# Mutating an antibody Fv against an EthD family reductase

The target was an EthD family reductase from Erythrobacteraceae.

Target sequence: MYRLINLYPTPDDPEEFKRYFVEVHLPLGANVPGAIRRGYAFAPDIQINGDIDCFCVFEADYESKEALLAALATPEAAAAGADVPNYSPKPARSLLYELTEI

Starting Fv, numbered sequentially along each chain: VH: EVQLVESGGGLVKPGGSLRLSCAASGFPFDYALMNWVRQAPGKGLEWVGRIRSKANGAPTDYAAPVKGRFTISRDDSKNTLYLQMNSLKSEDTAVYYCTTERWVLSLLELKAYWGQGTLVTVSS VL: QSVLTQPPSVSGAPGQRVTISCTGSSSNSDLKNDVYWYQQLPGTAPKLIIYGNDERPSGVPDRFSASKSGPSASLAITGLQAEDEADYYCQSLDDKNSSKRVFGTGTKVTVL

Backbone model:
Amino acid sequence: MYRLINLYPTPDDPEEFKRYFVEVHLPLGANVPGAIRRGYAFAPDIQINGDIDCFCVFEADYESKEALLAALATPEAAAAGADVPNYSPKPARSLLYELTEI
Amino acid sequence: EVQLVESGGGLVKPGGSLRLSCAASGFPFDYALMNWVRQAPGKGLEWVGRIRSKANGAPTDYAAPVKGRFTISRDDSKNTLYLQMNSLKSEDTAVYYCTTERWVLSLLELKAYWGQGTLVTVSS
Amino acid sequence: QSVLTQPPSVSGAPGQRVTISCTGSSSNSDLKNDVYWYQQLPGTAPKLIIYGNDERPSGVPDRFSASKSGPSASLAITGLQAEDEADYYCQSLDDKNSSKRVFGTGTKVTVL
Repeated sequence: MYRLINLYPTPDDPEEFKRYFVEVHLPLGANVPGAIRRGYAFAPDIQINGDIDCFCVFEADYESKEALLAALATPEAAAAGADVPNYSPKPARSLLYELTEI
Repeated sequence: EVQLVESGGGLVKPGGSLRLSCAASGFPFDYALMNWVRQAPGKGLEWVGRIRSKANGAPTDYAAPVKGRFTISRDDSKNTLYLQMNSLKSEDTAVYYCTTERWVLSLLELKAYWGQGTLVTVSS
Repeated sequence: QSVLTQPPSVSGAPGQRVTISCTGSSSNSDLKNDVYWYQQLPGTAPKLIIYGNDERPSGVPDRFSASKSGPSASLAITGLQAEDEADYYCQSLDDKNSSKRVFGTGTKVTVL
């Protein structure tokens, strides 16, 4: 299993970020094929041993690295990538990694 | 292939008006945040303003020197960005660029795209 | 008045290292947002060479590097070459209003 995580820093207008992300961006991102699971959270409640500037977390799981990379190469992903600056003027941090189940 | 092509520059007298166009192709223009940046001859880059997607209500933001005089708009059916410049001053003389950035997810990298620029000269 | 200050010029011989500072001041005194670097060759549009403080887009030589520490950012060019002679601009977002983009004052790099 291969996981994508996007970490978005605190925006200037959190309520507008939430509105746009849920109403516009997530439906646009749903067109990107191949995700096994997708999820998001706003303002993570608890941080241990850190004060990470993170307002929004987005996660998506794919069957493999190849499946994730193929999904990112689609026109649907190009539209999603073009949309990000509309609601997050500060760049997100992204992590892509193989998830080993235990 | 992404292309941005500015047009509509020229000579105009102080107090006059001019409309610039930026024809876009090769990317999903209707989702893109678009910027105008200018550069006076022999001077540095100066941000003019931006327009976000229509899904965001196409809100605009402007630099202080142009606010109230310049208007940014977009026509997504024509993949075209506009800059309406009114009440022009000599200090508005510059090459005007349209520019955009997009996160190219397949490359995990930010790409910036700029047009070639169009010259606006405000002179008596 | 720019809120991102750069030296007006720097110079070096071929093969040398040069650095360009970008310092936040006034309304950008904390330089909170990521710093981008642009190279502008004479008569051309700017080209992005650094984003996210230190990331190089594909196609940018690894002799270009950058860092950010507090209210200061720095671009370094090692192994200086004649084709590096250009104007260089840092760019960030305003500390108080991230809808607003701010460019540095610009630095001319001269290869001796």

All structures and binding outcomes were computed rather than measured, so experiments might show otherwise.

## Step 1: Light-chain Asp34Glu

Light-chain Asp34, in CDR-L1, lay against target Pro91 and formed a salt bridge with target Arg93. It was lengthened to glutamate.

The Asp34Glu variant showed essentially unchanged predicted binding, and the starting design remained the running best. Glutamate made both of the same contacts, suggesting that the site could accommodate an extra methylene group when the charge was preserved.

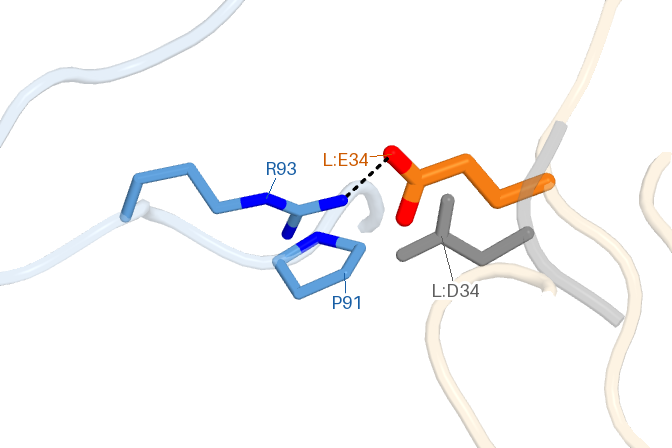
Light-chain Asp34Glu, with the old side chain in gray, the new one in orange, and target Pro91 and Arg93 in blue. In every panel, a dashed line is a polar contact in that particular model; a bond that most other predictions lack is treated as absent in the text.

## Step 2: Heavy-chain Arg102Trp

Heavy-chain Arg102, in CDR-H3, rested on Ala82 in a target helix. It was replaced by tryptophan.

Arg102Trp was expected to strengthen the complex and was carried forward. The indole covered target Gly81 as well as Ala82. Glycine and alanine leave a helix surface fairly flat, which probably suited a broad ring better than a flexible, charged side chain.

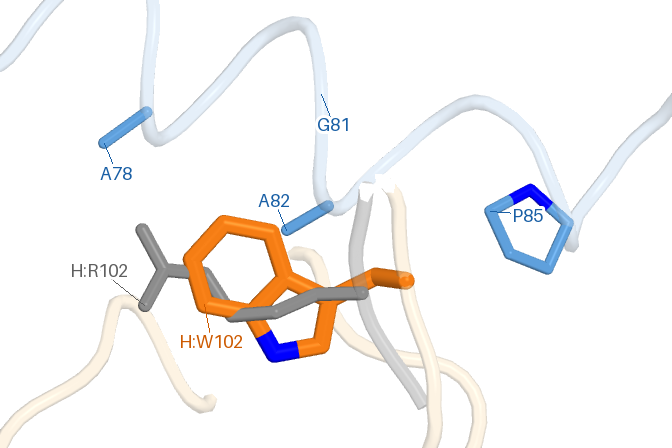
Heavy-chain Arg102Trp beside target Ala78, Gly81, Ala82 and Pro85.

## Step 3: Heavy-chain Trp103Ser

The next CDR-H3 residue, heavy-chain Trp103, only grazed target Gly81. It was changed to serine.

The Trp103Ser variant was predicted to gain affinity and became the running best. Serine made equally little contact, but its neighbors shifted: heavy-chain Trp102 reached target Pro85, and heavy-chain Leu105 traded target Ala77 and Gly81 for Leu4. Farther away, heavy-chain Ser53 lost its hydrogen bond to target Tyr20. Removing a bulky, little-used ring may have let the loop settle more favorably.

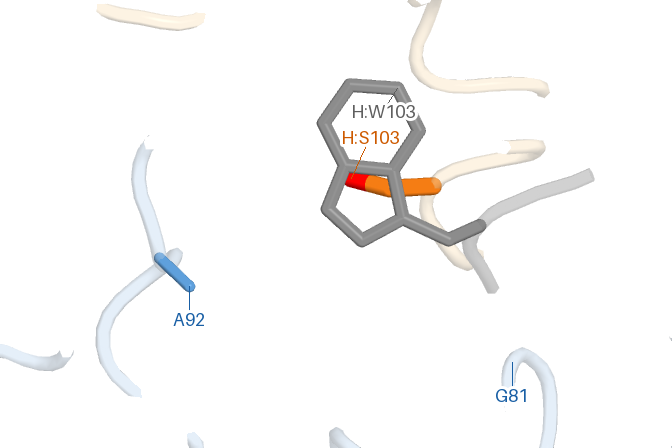
Heavy-chain Trp103Ser with target Gly81 and Ala92.

## Step 4: Heavy-chain Tyr31Trp

Heavy-chain Tyr31, in CDR-H1, contacted target Leu28, Ala79 and Asp83, while its backbone hydrogen-bonded to target Asn86. It was enlarged to tryptophan.

Modelled binding after Tyr31Trp was better than that of the running best, and the mutation was kept. Tryptophan retained these contacts and added target Val24, probably covering the hydrophobic patch more fully. CDR-H3 also shifted: among other changes, heavy-chain Leu105 returned from target Leu4 to Gly81, and heavy-chain Leu108 moved from target Leu96 to Leu69.

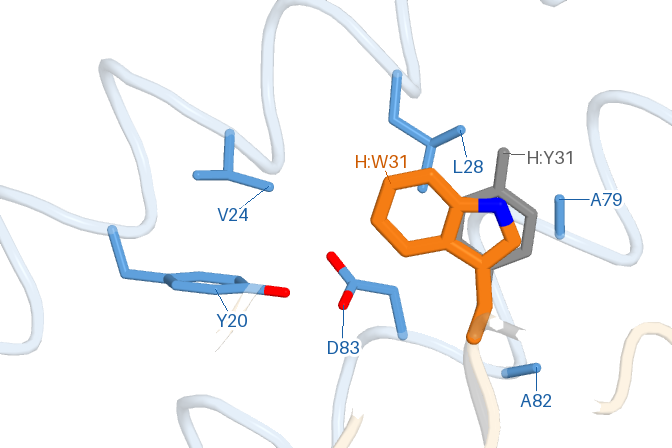
Heavy-chain Tyr31Trp among target Tyr20, Val24, Leu28, Ala79, Ala82 and Asp83.

## Step 5: Heavy-chain Ser103Trp

Heavy-chain Ser103, in marginal contact with target Gly81, was changed back to tryptophan, now with heavy-chain Trp31 in place.

Given Ser103Trp, the model expected diminished binding, so serine stayed. The ring again scarcely reached target Gly81, while heavy-chain Trp102 lost target Pro85 and heavy-chain Leu108 lost target Leu69. Together with step 3, this suggested that bulk here disturbed the packing of other residues in the loop.

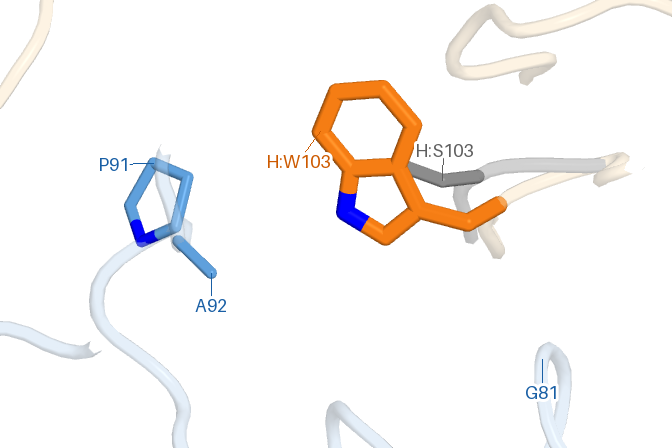
Heavy-chain Ser103Trp with target Gly81, Pro91 and Ala92.

## Step 6: Light-chain Leu93Met

Light-chain Leu93, in CDR-L3, sat against Pro89 in a target loop. It was exchanged for methionine.

The Leu93Met variant showed about the same computed binding and was not adopted. Methionine touched target Lys90 instead, apparently swapping one modest contact for another of similar value.

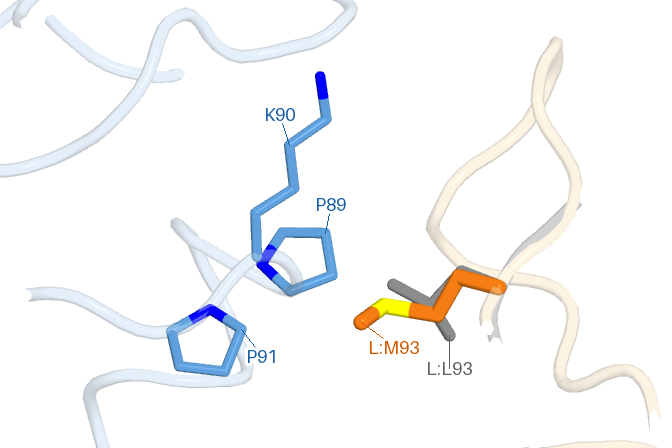
Light-chain Leu93Met beside target Pro89, Lys90 and Pro91.

## Step 7: Heavy-chain Leu108Val

Heavy-chain Leu108, in CDR-H3, made a hydrophobic contact with target Leu69. It was shortened to valine.

Leu108Val was expected to weaken the complex, and leucine was retained. Valine met target Leu72 instead, while heavy-chain Leu105 lost target Leu72 and Gly81, and heavy-chain Ser106 lost target Ala73. The shorter, beta-branched side chain may have drawn the loop into a position that displaced its neighbors.

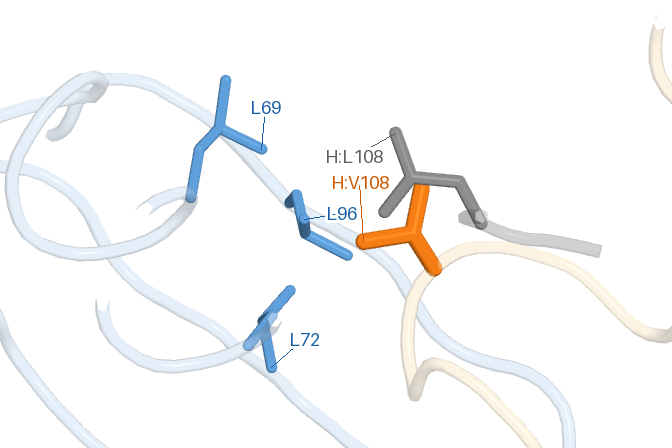
Heavy-chain Leu108Val with target Leu69, Leu72 and Leu96.

## Step 8: Light-chain Asp34Met

In the running best, light-chain Asp34 engaged the target through its salt bridge to Arg93. It was replaced by methionine.

The Asp34Met variant was predicted to lose affinity and was set aside. Methionine lay against target Pro91 and Arg93 but could not pair with the arginine's charge, and CDR-H3 lost contacts with target Gly81 and Leu69. Nonpolar packing seemed a poor substitute for the salt bridge.

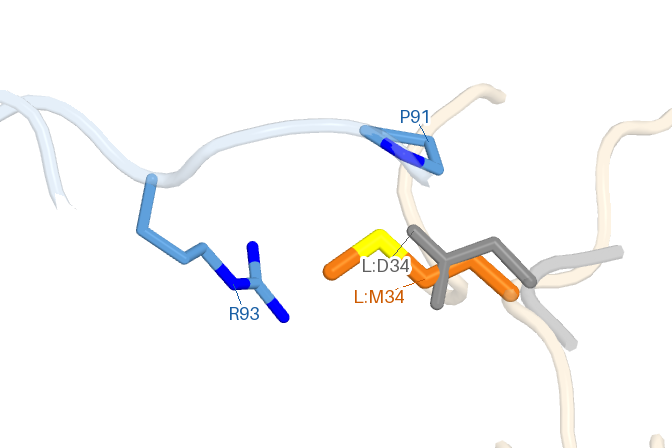
Light-chain Asp34Met beside target Pro91 and Arg93.

## Step 9: Light-chain Leu93Lys

Light-chain Leu93, still resting on target Pro89, was changed to lysine.

Predicted binding after Leu93Lys was on par with that of the running best, which kept leucine. Lysine hydrogen-bonded to the backbone of target Pro89, perhaps offsetting the lost packing. As in step 6, the position appeared tolerant of different ways of touching this loop.

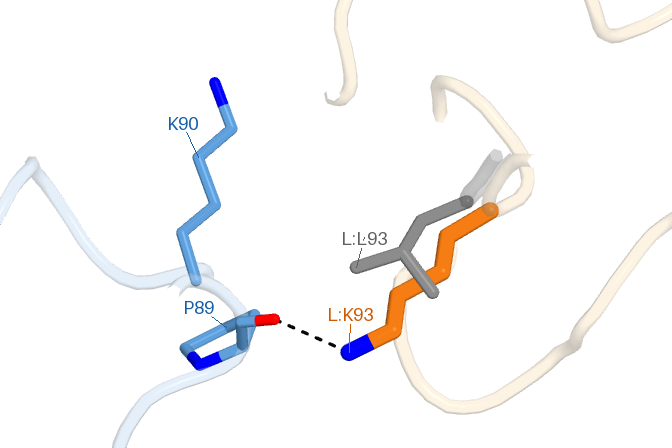
Light-chain Leu93Lys with target Pro89 and Lys90.

## Step 10: Light-chain Asp34Ser

Light-chain Asp34, the partner of target Arg93, was replaced by the small, polar serine.

Given Asp34Ser, the model expected weaker binding, so aspartate stayed. Serine made no consistent contact with the target, and heavy-chain Leu108 lost target Leu69. Since glutamate was tolerated while methionine and serine were not, negative charge was probably what mattered here.

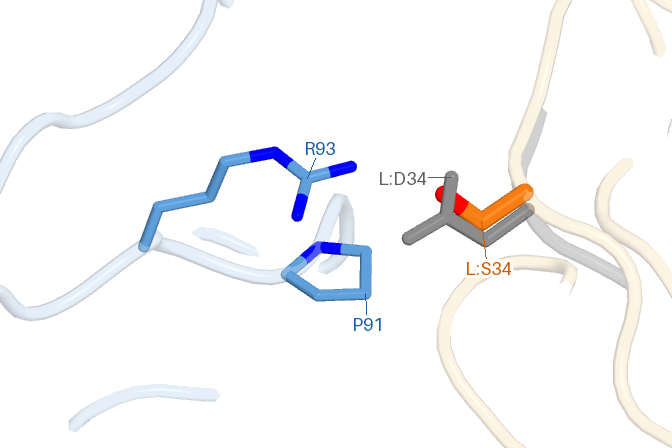
Light-chain Asp34Ser with target Pro91 and Arg93.

## Step 11: Light-chain Ser98Asn

Light-chain Ser98, in CDR-L3, hydrogen-bonded to target Asp12 through both backbone and side chain, and touched target Pro89. It was mutated to asparagine.

The Ser98Asn variant showed little change in predicted binding and was not carried forward. The backbone bond and the proline contact survived, while packing against target Asp12 replaced the side-chain bond. The serine hydroxyl therefore seemed replaceable.

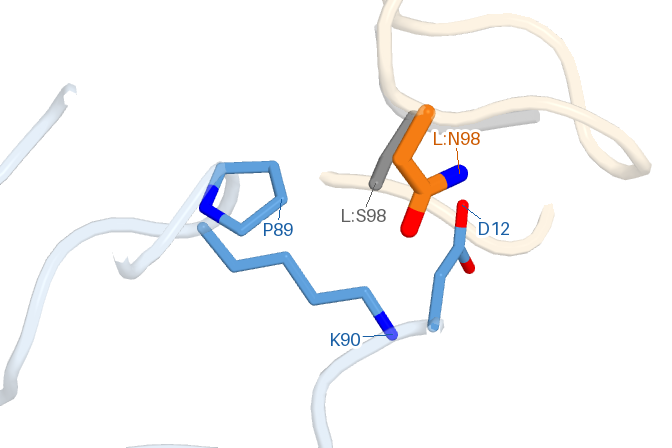
Light-chain Ser98Asn near target Asp12, Pro89 and Lys90.

## Step 12: Heavy-chain Pro28Tyr

Heavy-chain Pro28, in CDR-H1, lay on the helical target residues Ala78 and Ala79. It was replaced by tyrosine.

Pro28Tyr was expected to weaken the complex greatly, and proline was retained. Tyrosine touched both alanines and added target Pro75, but heavy-chain Trp31 lost target Ala79 and heavy-chain Leu108 lost target Leu69. These changes alone did not explain so large a drop. Proline may have held the loop in shape, or the larger ring may have crowded the helix.

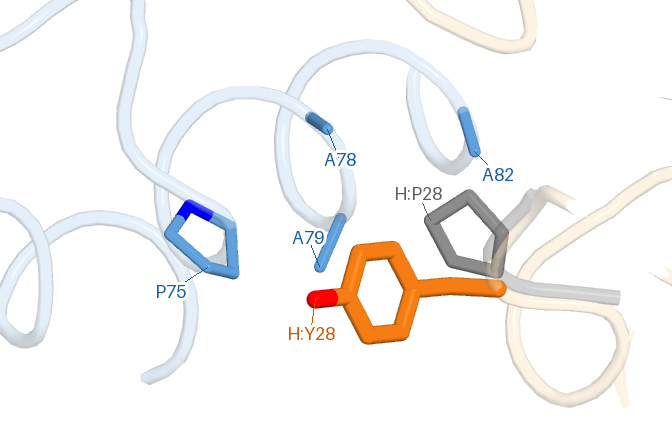
Heavy-chain Pro28Tyr beside target Pro75, Ala78, Ala79 and Ala82.

## Step 13: Heavy-chain Ser53Asp

Heavy-chain Ser53, in CDR-H2, made backbone and side-chain hydrogen bonds to target Asn86. It was changed to aspartate.

The Ser53Asp variant was predicted to keep roughly the affinity of the running best and was not adopted. Aspartate preserved both bonds and added one to target Tyr20, but sat near the like-charged target Asp83. Heavy-chain Asn56 also switched its hydrogen bond from the target Asn86 backbone to target Arg19. Charge repulsion plausibly cancelled the benefit of the added bond.

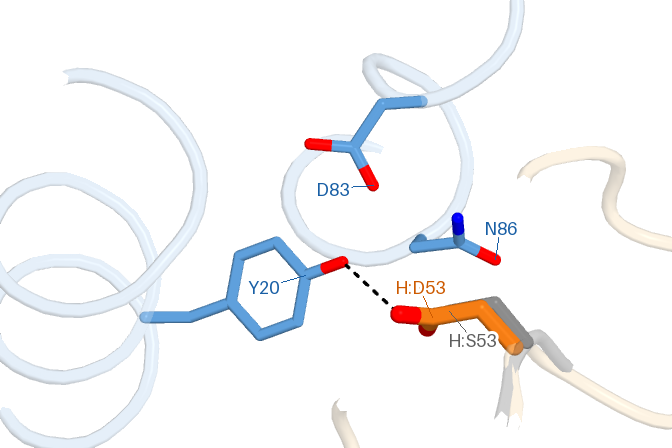
Heavy-chain Ser53Asp with target Tyr20, Asp83 and Asn86.

## Step 14: Heavy-chain Arg52Lys

Heavy-chain Arg52, also in CDR-H2, leaned on target Asn86 and hydrogen-bonded to its backbone. It was exchanged for lysine.

Computed binding after Arg52Lys was comparable to that of the running best, so arginine stayed. Lysine reproduced both interactions, suggesting that either long hydrogen-bond donor could serve.

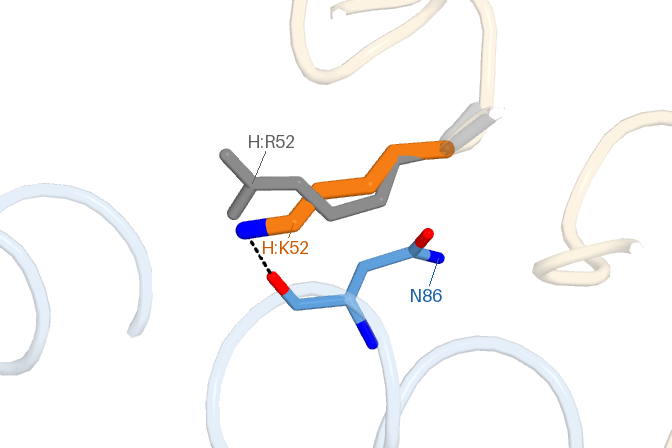
Heavy-chain Arg52Lys beside target Asn86.

## Step 15: Heavy-chain Trp102Gln

Heavy-chain Trp102 spanned target Gly81, Ala82 and Pro85. It was replaced by glutamine.

Given Trp102Gln, the model expected reduced binding, and tryptophan was kept. Glutamine merely brushed target Ala82, and other CDR-H3 contacts shifted, with heavy-chain Leu108 moving from target Leu69 to Leu96. Like arginine earlier, glutamine probably lacked the broad nonpolar face needed to cover this patch.

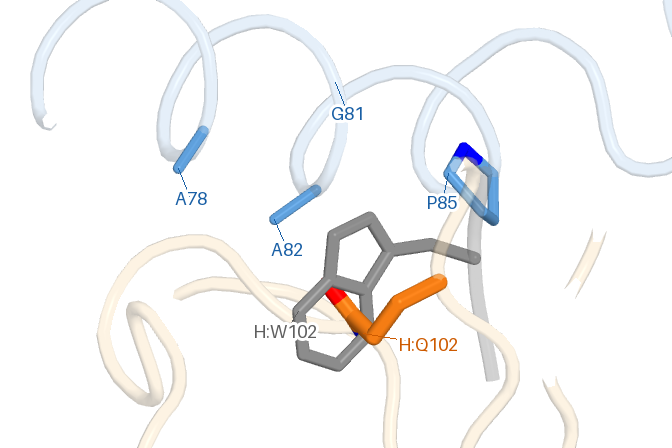
Heavy-chain Trp102Gln with target Ala78, Gly81, Ala82 and Pro85.

## The design with heavy-chain Tyr31Trp, Arg102Trp and Trp103Ser

The best design overall carried these three mutations and an unchanged light chain. It was predicted to bind far better than the starting Fv, and its interface was modelled with confidence.

Final sequence: VH: EVQLVESGGGLVKPGGSLRLSCAASGFPFDWALMNWVRQAPGKGLEWVGRIRSKANGAPTDYAAPVKGRFTISRDDSKNTLYLQMNSLKSEDTAVYYCTTEWSVLSLLELKAYWGQGTLVTVSS VL: QSVLTQPPSVSGAPGQRVTISCTGSSSNSDLKNDVYWYQQLPGTAPKLIIYGNDERPSGVPDRFSASKSGPSASLAITGLQAEDEADYYCQSLDDKNSSKRVFGTGTKVTVL

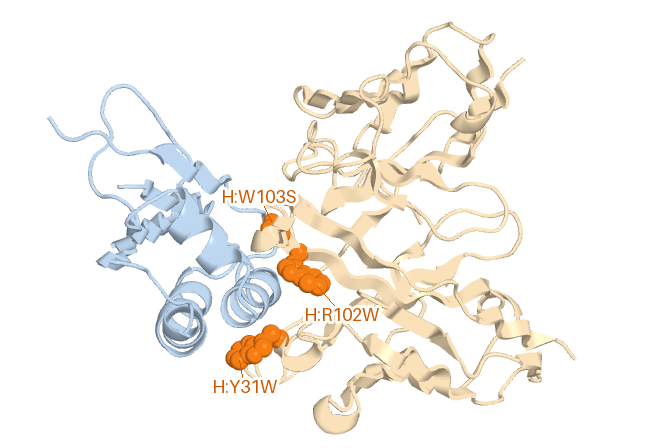
The whole final complex, with the target in pale blue, the binder in pale orange, and side chains that differ from the start as orange spheres.

## What the predictions favored

The predictions favored broad aromatic side chains at two sites on the target's helices: heavy-chain Trp31 against target Val24, Leu28 and Ala79, and heavy-chain Trp102 across target Gly81, Ala82 and Pro85. Around them, the preferred heavy-chain residues were proline at 28, a small serine at 103 and leucine at 108. Light-chain position 34 called for an acidic side chain facing target Arg93.

Heavy-chain positions 52 and 53 accepted substitutes that kept their hydrogen bonds to target Asn86, and light-chain positions 93 and 98 also tolerated the changes tried, without predicted gain.

The changes to avoid were neutralizing light-chain Asp34, shrinking heavy-chain Trp102 or Leu108, and placing large rings at heavy-chain positions 28 or 103. Added bulk appeared to help predicted binding only where it covered more of the target while leaving the surrounding loops well seated.